# A nanobody against an abasic site processing protein

The target was the abasic site processing protein from Magnetospirillum.

Target sequence: MCSRFQQLGRRVNPTDFATILLAGGDGRMRWGLTVDWDRRPLINARAETLGQKPTFRRLLGNRLVIPADLWWEWRDARRYRLGLDSGLAMGFAGLFDGECFTIVTRPALSALAAIHDRMPVVLGEKAQADWLAGGDVATLLAQPDLAYRADACDPVPAQGELF

Starting nanobody, numbered sequentially like the target: EVQLQASGGGFVQPGGSLRLSCAASGSTDIDYSVGWFRQAPGKEREFVSAISSNFELVSYYADSVKGRFTISRDNSKNTVYLQMNSLRAEDTATYYCAPAFGFLLRSLSAYWGQGTQVTVSS

Everything said here about structures and binding comes from computation, not measurement.

## 1. S33R, F55S and L105A

Together, S33R, F55S and L105A likely made a far looser binder than the starting design, our first reference. In CDR1, S33 had hydrogen-bonded to the backbone of target G87 and touched L88. In CDR2, F55 had rested against target L82, G83, R149 and D151, while L105 in CDR3 had no stable contact. The variant could not be placed reliably. Losing the ring at 55 may have hurt, but we could not separate the substitutions.

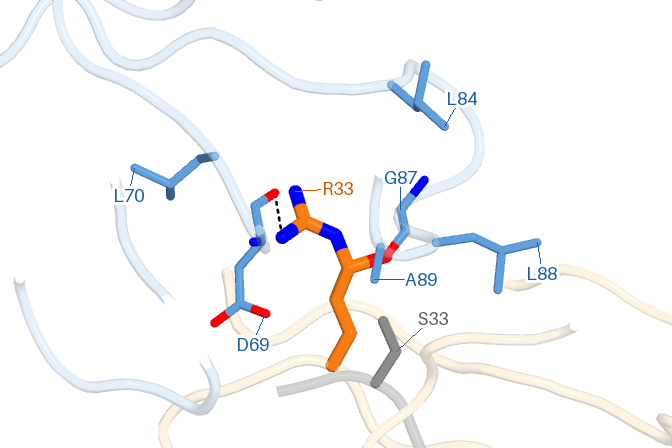
S33R near target D69, G87 and L88, with the old side chain gray, the new one orange and target residues blue. Here and below, any dashes link polar atoms that lie close in one sampled model; the text counts only contacts that most of the models share.

## 2. F55Y

Predicted affinity following F55Y turned out far lower. Again there was no trustworthy arrangement to inspect. Tyrosine added only a hydroxyl, so perhaps the surface around target L82 and G83 accommodated a polar ring tip poorly.

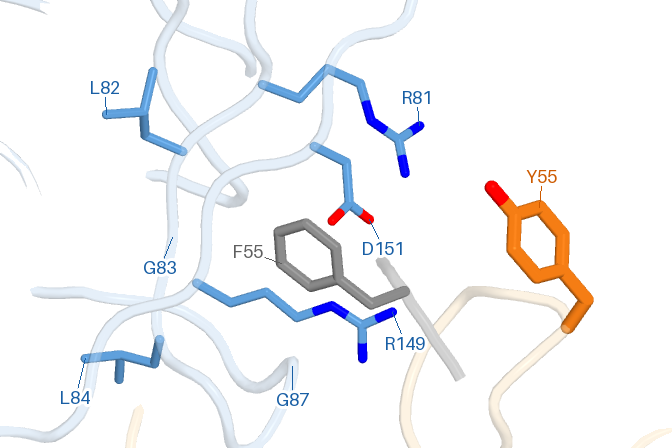
F55Y laid onto the earlier design's pose, beside target L82, G83, R149 and D151.

## 3. F55Y and Y111G

Carrying F55Y and Y111G, the binder was expected to attach less firmly. Glycine removed the CDR3 side chain that had hydrogen-bonded to target T19. With placement still uncertain, and F55Y already unfavorable alone, we learned little about that bond.

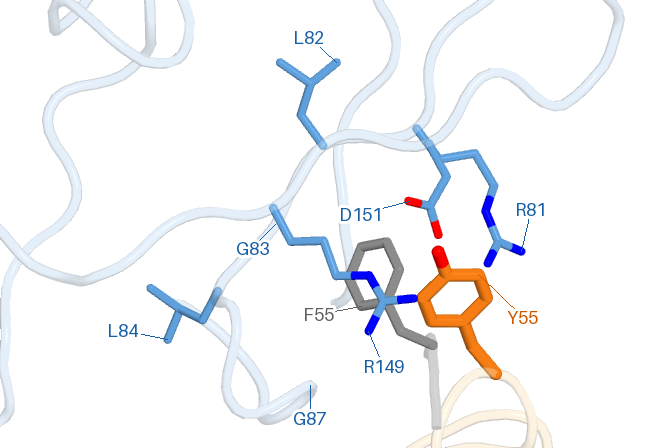
F55Y overlaid on the earlier design's pose, near target R81, L84 and R149.

## 4. D31S, I51V and S53L

With D31S, I51V and S53L, the modelled association was disfavored relative to the reference. In CDR1, serine at 31 still grazed target Q6 and G9, though no longer D69. In CDR2, position 51 stayed out of contact, and leucine at 53 gave up a faint touch on target G87. Binder N54 and F103 gained contacts with target L70 and E125 respectively, but framework Y60 lost target L88. These shifts pointed to no single cause.

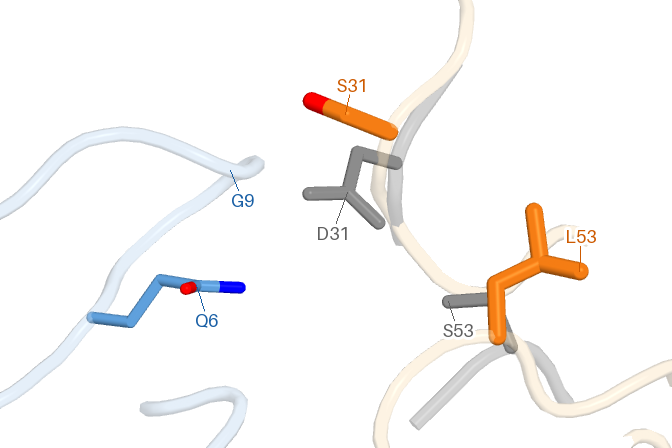
D31S and S53L, shown with target Q6 and G9.

## 5. F55W

F55W likely made the binder tighter than the reference. Tryptophan kept the contacts with target L82, G83, R149 and D151, reached R81, and hydrogen-bonded to the backbone of L84. Elsewhere, binder F103 met target E125, and the backbone of binder S109 bonded to target D26.

So why had tyrosine fared differently? Size alone could not be the reason. The indole probably combined a broader face with a donor placed where the target's backbone could accept it. This design became the reference.

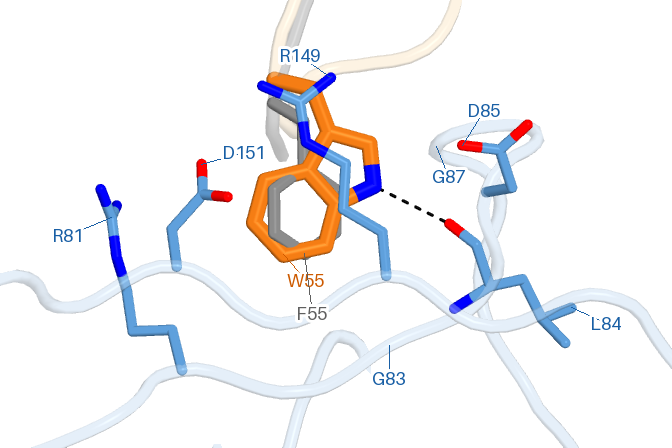
F55W among target R81, G83, L84, R149 and D151.

## 6. L104V

Computed affinity following L104V was essentially unchanged. This CDR3 leucine had leaned on target L21 and Q128, whereas the shorter valine only brushed E125. The binder's F103 and S109 also lost their new contacts, suggesting that these mattered little. We kept leucine.

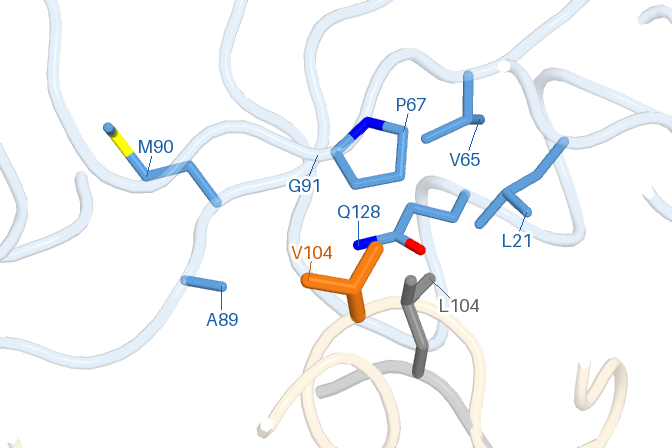
L104V near target L21, V65 and Q128.

## 7. Y32F, S33A and L105F

Carrying Y32F, S33A and L105F, the binder was predicted to attach more firmly. Phenylalanine at 32 still lay against target L8. Alanine at 33 kept target L88 but surrendered the hydrogen bond to G87, and position 105 still had no lasting contact. The backbone of binder D31 gained a bond to target Q6, while binder N54 lost target G87 and binder S109 lost its bond to D26.

Shedding hydroxyls beside the target's leucines may have made burial easier, though no substitution was isolated. All three entered the new reference.

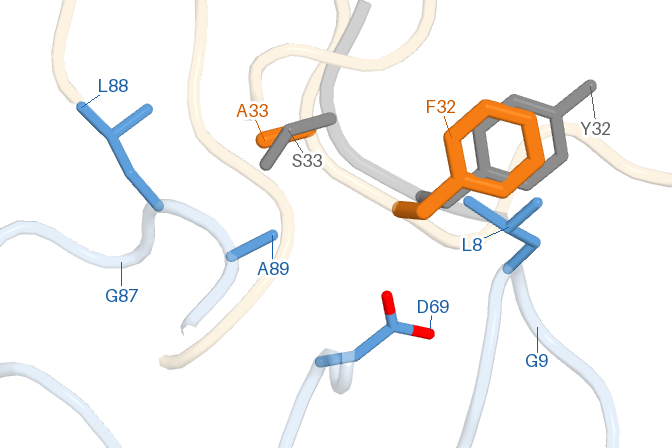
Y32F and S33A beside target L8, G87 and L88.

## 8. V58K and A110R

For the binder carrying V58K and A110R, the computed association was favored over the reference. V58 in CDR2 had made no consistent contact. Lysine formed a salt bridge with target D85, hydrogen-bonded to its backbone and lay against S86. In CDR3, A110 had only skimmed target D26, whereas arginine formed a salt bridge with it and also contacted R28.

Long, positive side chains thus reached aspartates that short ones had left unpaired. That plausibly explained the gain, although we could not apportion it. Both were carried forward into the reference.

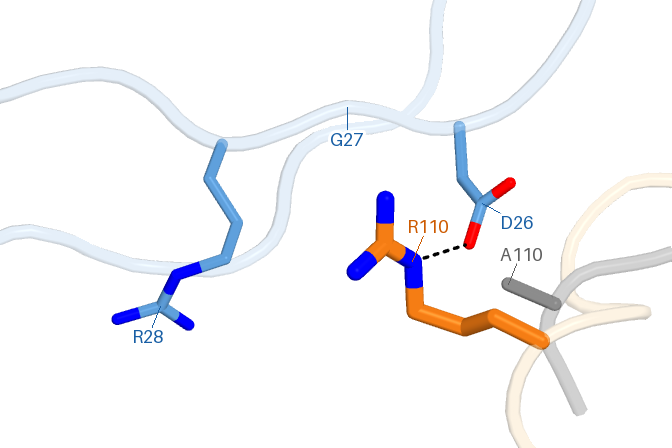
A110R beside target D26, G27 and R28.

## 9. S52G

S52G likely made the binder looser than the reference. This CDR2 serine had sat against target G87, and glycine only grazed S86 and G87. Binder N54 lost its bond to the backbone of target D69, and W55 lost target D85. New contacts appeared, including a backbone bond between binder S53 and target G87, but apparently did not compensate. We kept serine.

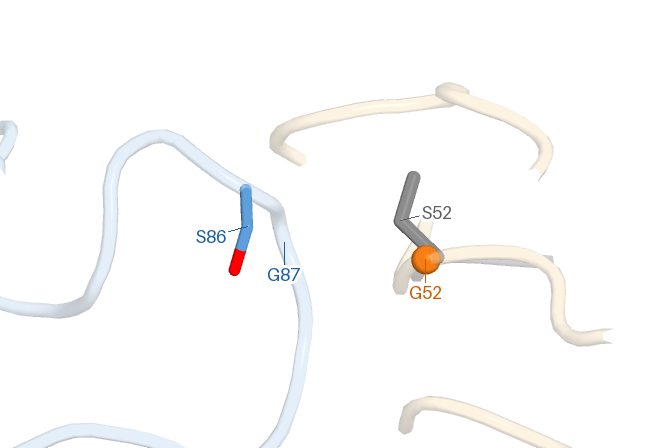
S52G beside target S86 and G87.

## 10. D31T

Modelled affinity following D31T stayed about level. The backbone hydrogen bond to target Q6 gave way to light contact with Q6 and G9. Neither that bond nor the aspartate's charge seemed essential, and the reference stood.

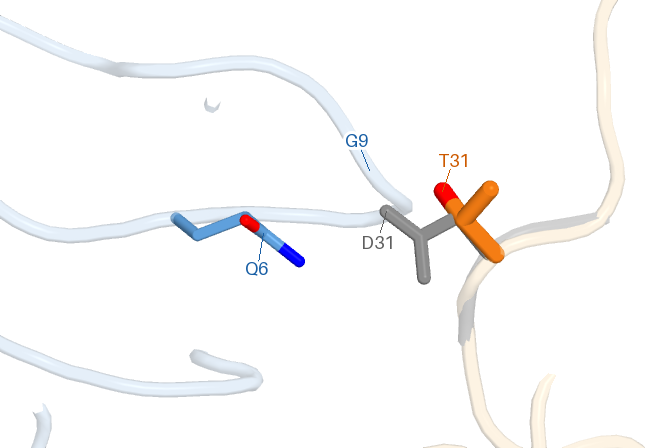
D31T near target Q6 and G9.

## 11. D31T and S52G

Carrying D31T and S52G, the binder was expected to attach about as firmly as the reference. Both positions now touched the target only lightly. Binder S53 and N54 gained bonds through their backbones to target G87 and R81 respectively, while W55 lost target L82 and K58 lost target S86. Unlike in step 9, the bond from binder N54 to target D69 survived, which might explain why glycine was tolerated here. We retained neither substitution.

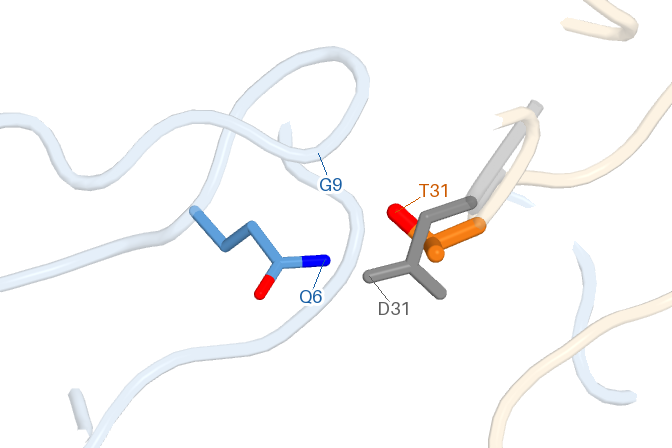
D31T in the double variant, with target Q6 and G9.

## 12. F32S and L104G

With F32S and L104G, the predicted association was disfavored. Serine at 32 still contacted target L8, but offered much less nonpolar surface. Glycine at 104 scarcely reached target E125, where leucine had rested in this reference. Binder D31 picked up target G9, yet removing hydrophobic bulk at either position could have outweighed that.

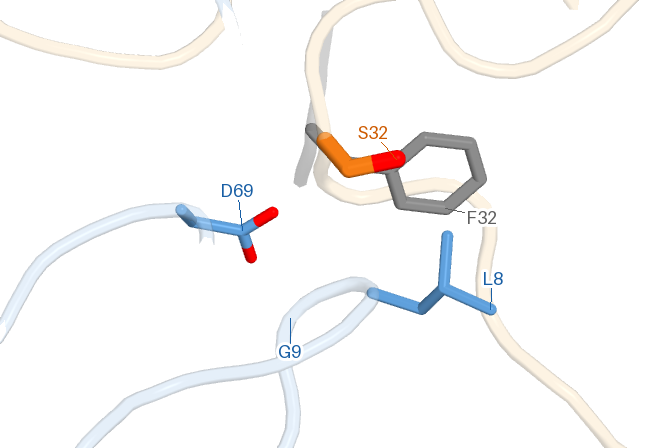
F32S near target L8, G9 and D69.

## 13. F103R and R110H

F103R and R110H likely left the binder neither tighter nor looser. In CDR3, arginine at 103 preserved contact with target E125 and added a salt bridge and a backbone hydrogen bond. Histidine at 110 hydrogen-bonded to target D26, but gave up the salt bridge and the contact with R28. A gain may have cancelled a loss, and the reference remained.

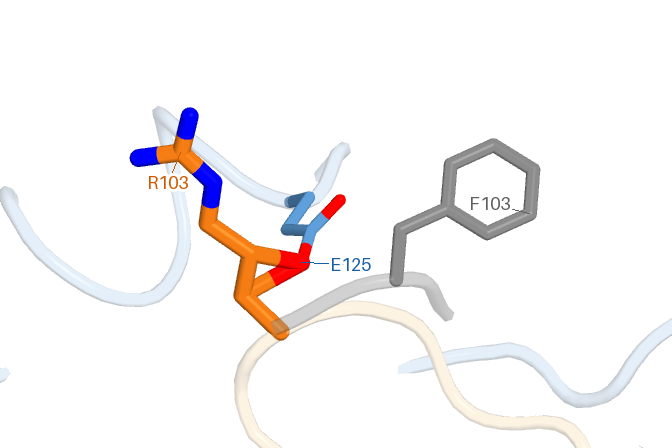
F103R beside target E125.

## 14. D31T, S52G and S107G

Computed affinity following D31T, S52G and S107G was much the same. Positions 31 and 52 behaved as in step 11, while 107 in CDR3 traded a glancing contact with target L21 for one with D26. Binder S53 again bonded to target G87, perhaps offsetting two drawbacks: binder E56 approached the like-charged target D85, and K58 lost its hold on target S86 and the D85 backbone. Nothing was adopted.

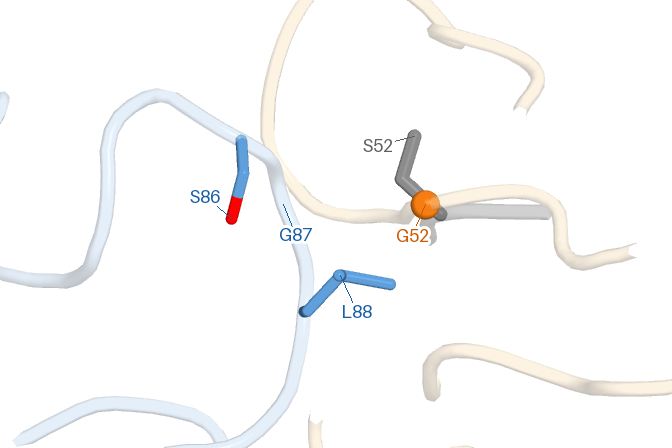
S52G in the triple variant, beside target S86, G87 and L88.

## 15. F32I and F103Y

Carrying F32I and F103Y, the binder was predicted to attach less firmly. Isoleucine at 32 still met target L8. Tyrosine at 103 left target E125 for L146, and binder L104 gained target Q128. As in step 12, the decline accompanied loss of the ring at 32, hinting that target L8 suited an aromatic partner. Both steps, however, also changed CDR3.

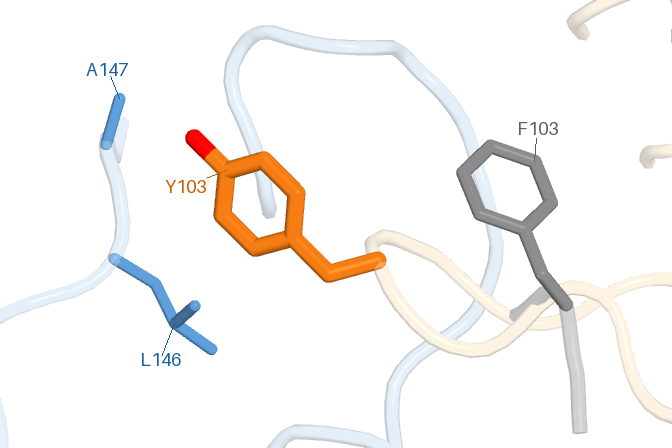
F103Y near target L146 and A147, with the old binder laid onto the new pose.

## 16. F101M

With F101M, the modelled association was on par with the reference. This CDR3 phenylalanine had nestled among target L21, V65, P67, A89, M90, G91 and Q128. Methionine kept only L21, P67 and A89, while binder R110 gained target G27. A flexible hydrophobic chain apparently covered enough of this largely nonpolar patch, but gave no reason to replace the ring.

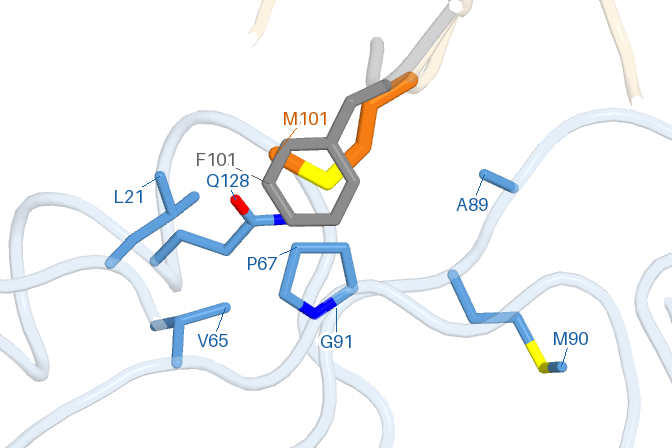
F101M among target L21, V65, P67 and A89.

## 17. G102H

G102H likely left binding about as tight as before. Glycine had no dependable contact, whereas histidine touched target L84 and bonded through its backbone to Q128. Binder V2 also reached target L8. The contacts did not explain why these additions brought no benefit, and we kept glycine.

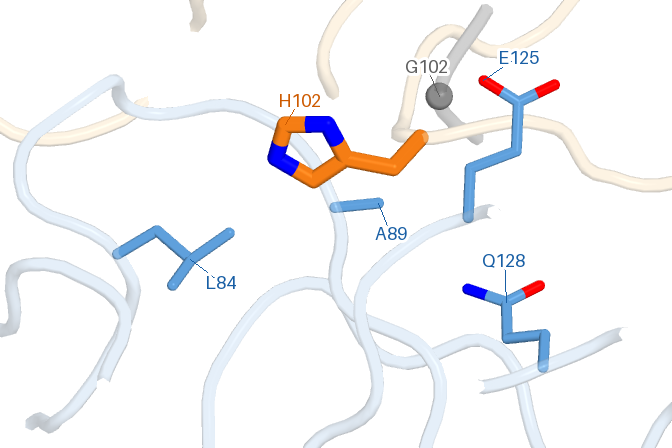
G102H near target L84, E125 and Q128.

## 18. D31T, S52G and S53G

Predicted affinity following D31T, S52G and S53G turned out roughly unchanged. Positions 31 and 52 again made only light contact. Glycine at 53 formed the backbone bond to target G87 that serine had also made beside G52. Binder F105 gained target L88, while W55 lost target L82, and K58 lost target S86 and its bond to the D85 backbone. These exchanges seemed to balance, and the reference stayed.

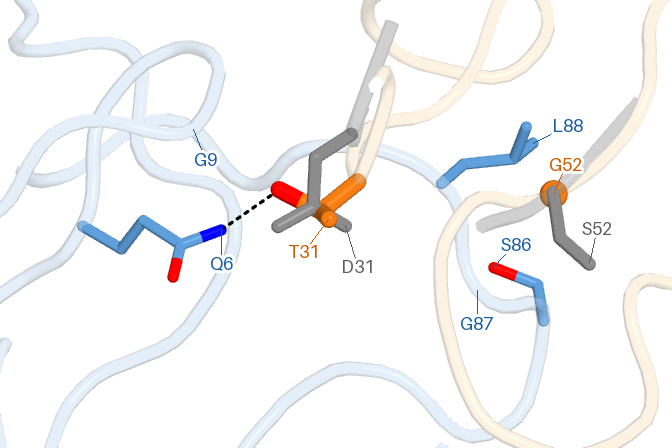
D31T and S52G with target Q6, G9, S86, G87 and L88.

## What the predictions favored

The best design came from step 8 and carried Y32F, S33A, F55W, V58K, L105F and A110R. It was predicted to bind far better than the start, with moderate confidence in its interface.

Final sequence: EVQLQASGGGFVQPGGSLRLSCAASGSTDIDFAVGWFRQAPGKEREFVSAISSNWELKSYYADSVKGRFTISRDNSKNTVYLQMNSLRAEDTATYYCAPAFGFLFRSLSRYWGQGTQVTVSS

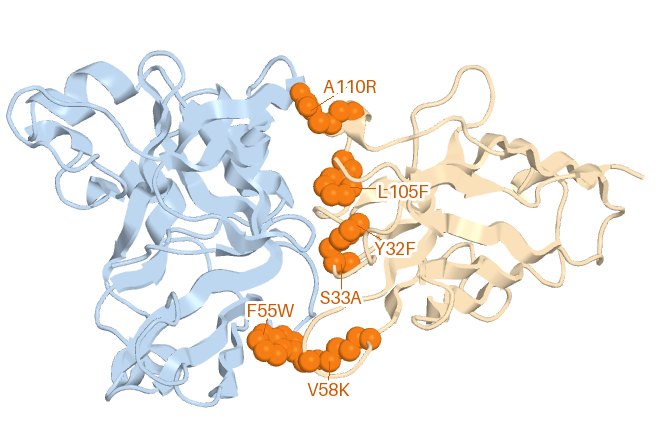
The final complex, with the target pale blue, the binder pale orange and side chains that differ from the start as orange spheres.

Most clearly, the predictions favored tryptophan at binder position 55, spread over target R81 to D85, R149 and D151 and bonded to the L84 backbone. They also favored, as a pair, long positive side chains at 58 and 110 facing target D85 and D26. Nonpolar contact came from binder F32 on target L8, A33 on target L88, and phenylalanine or methionine at 101 near target P67. Binder N54, E56, Y60 and Y111 supplied polar links to target D69, R149, S86 and T19 respectively, though none was tested alone.

The predictions argued against tyrosine at 55 and against glycine at 52 on its own. More tentatively, they disfavored variants lacking an aromatic ring at 32.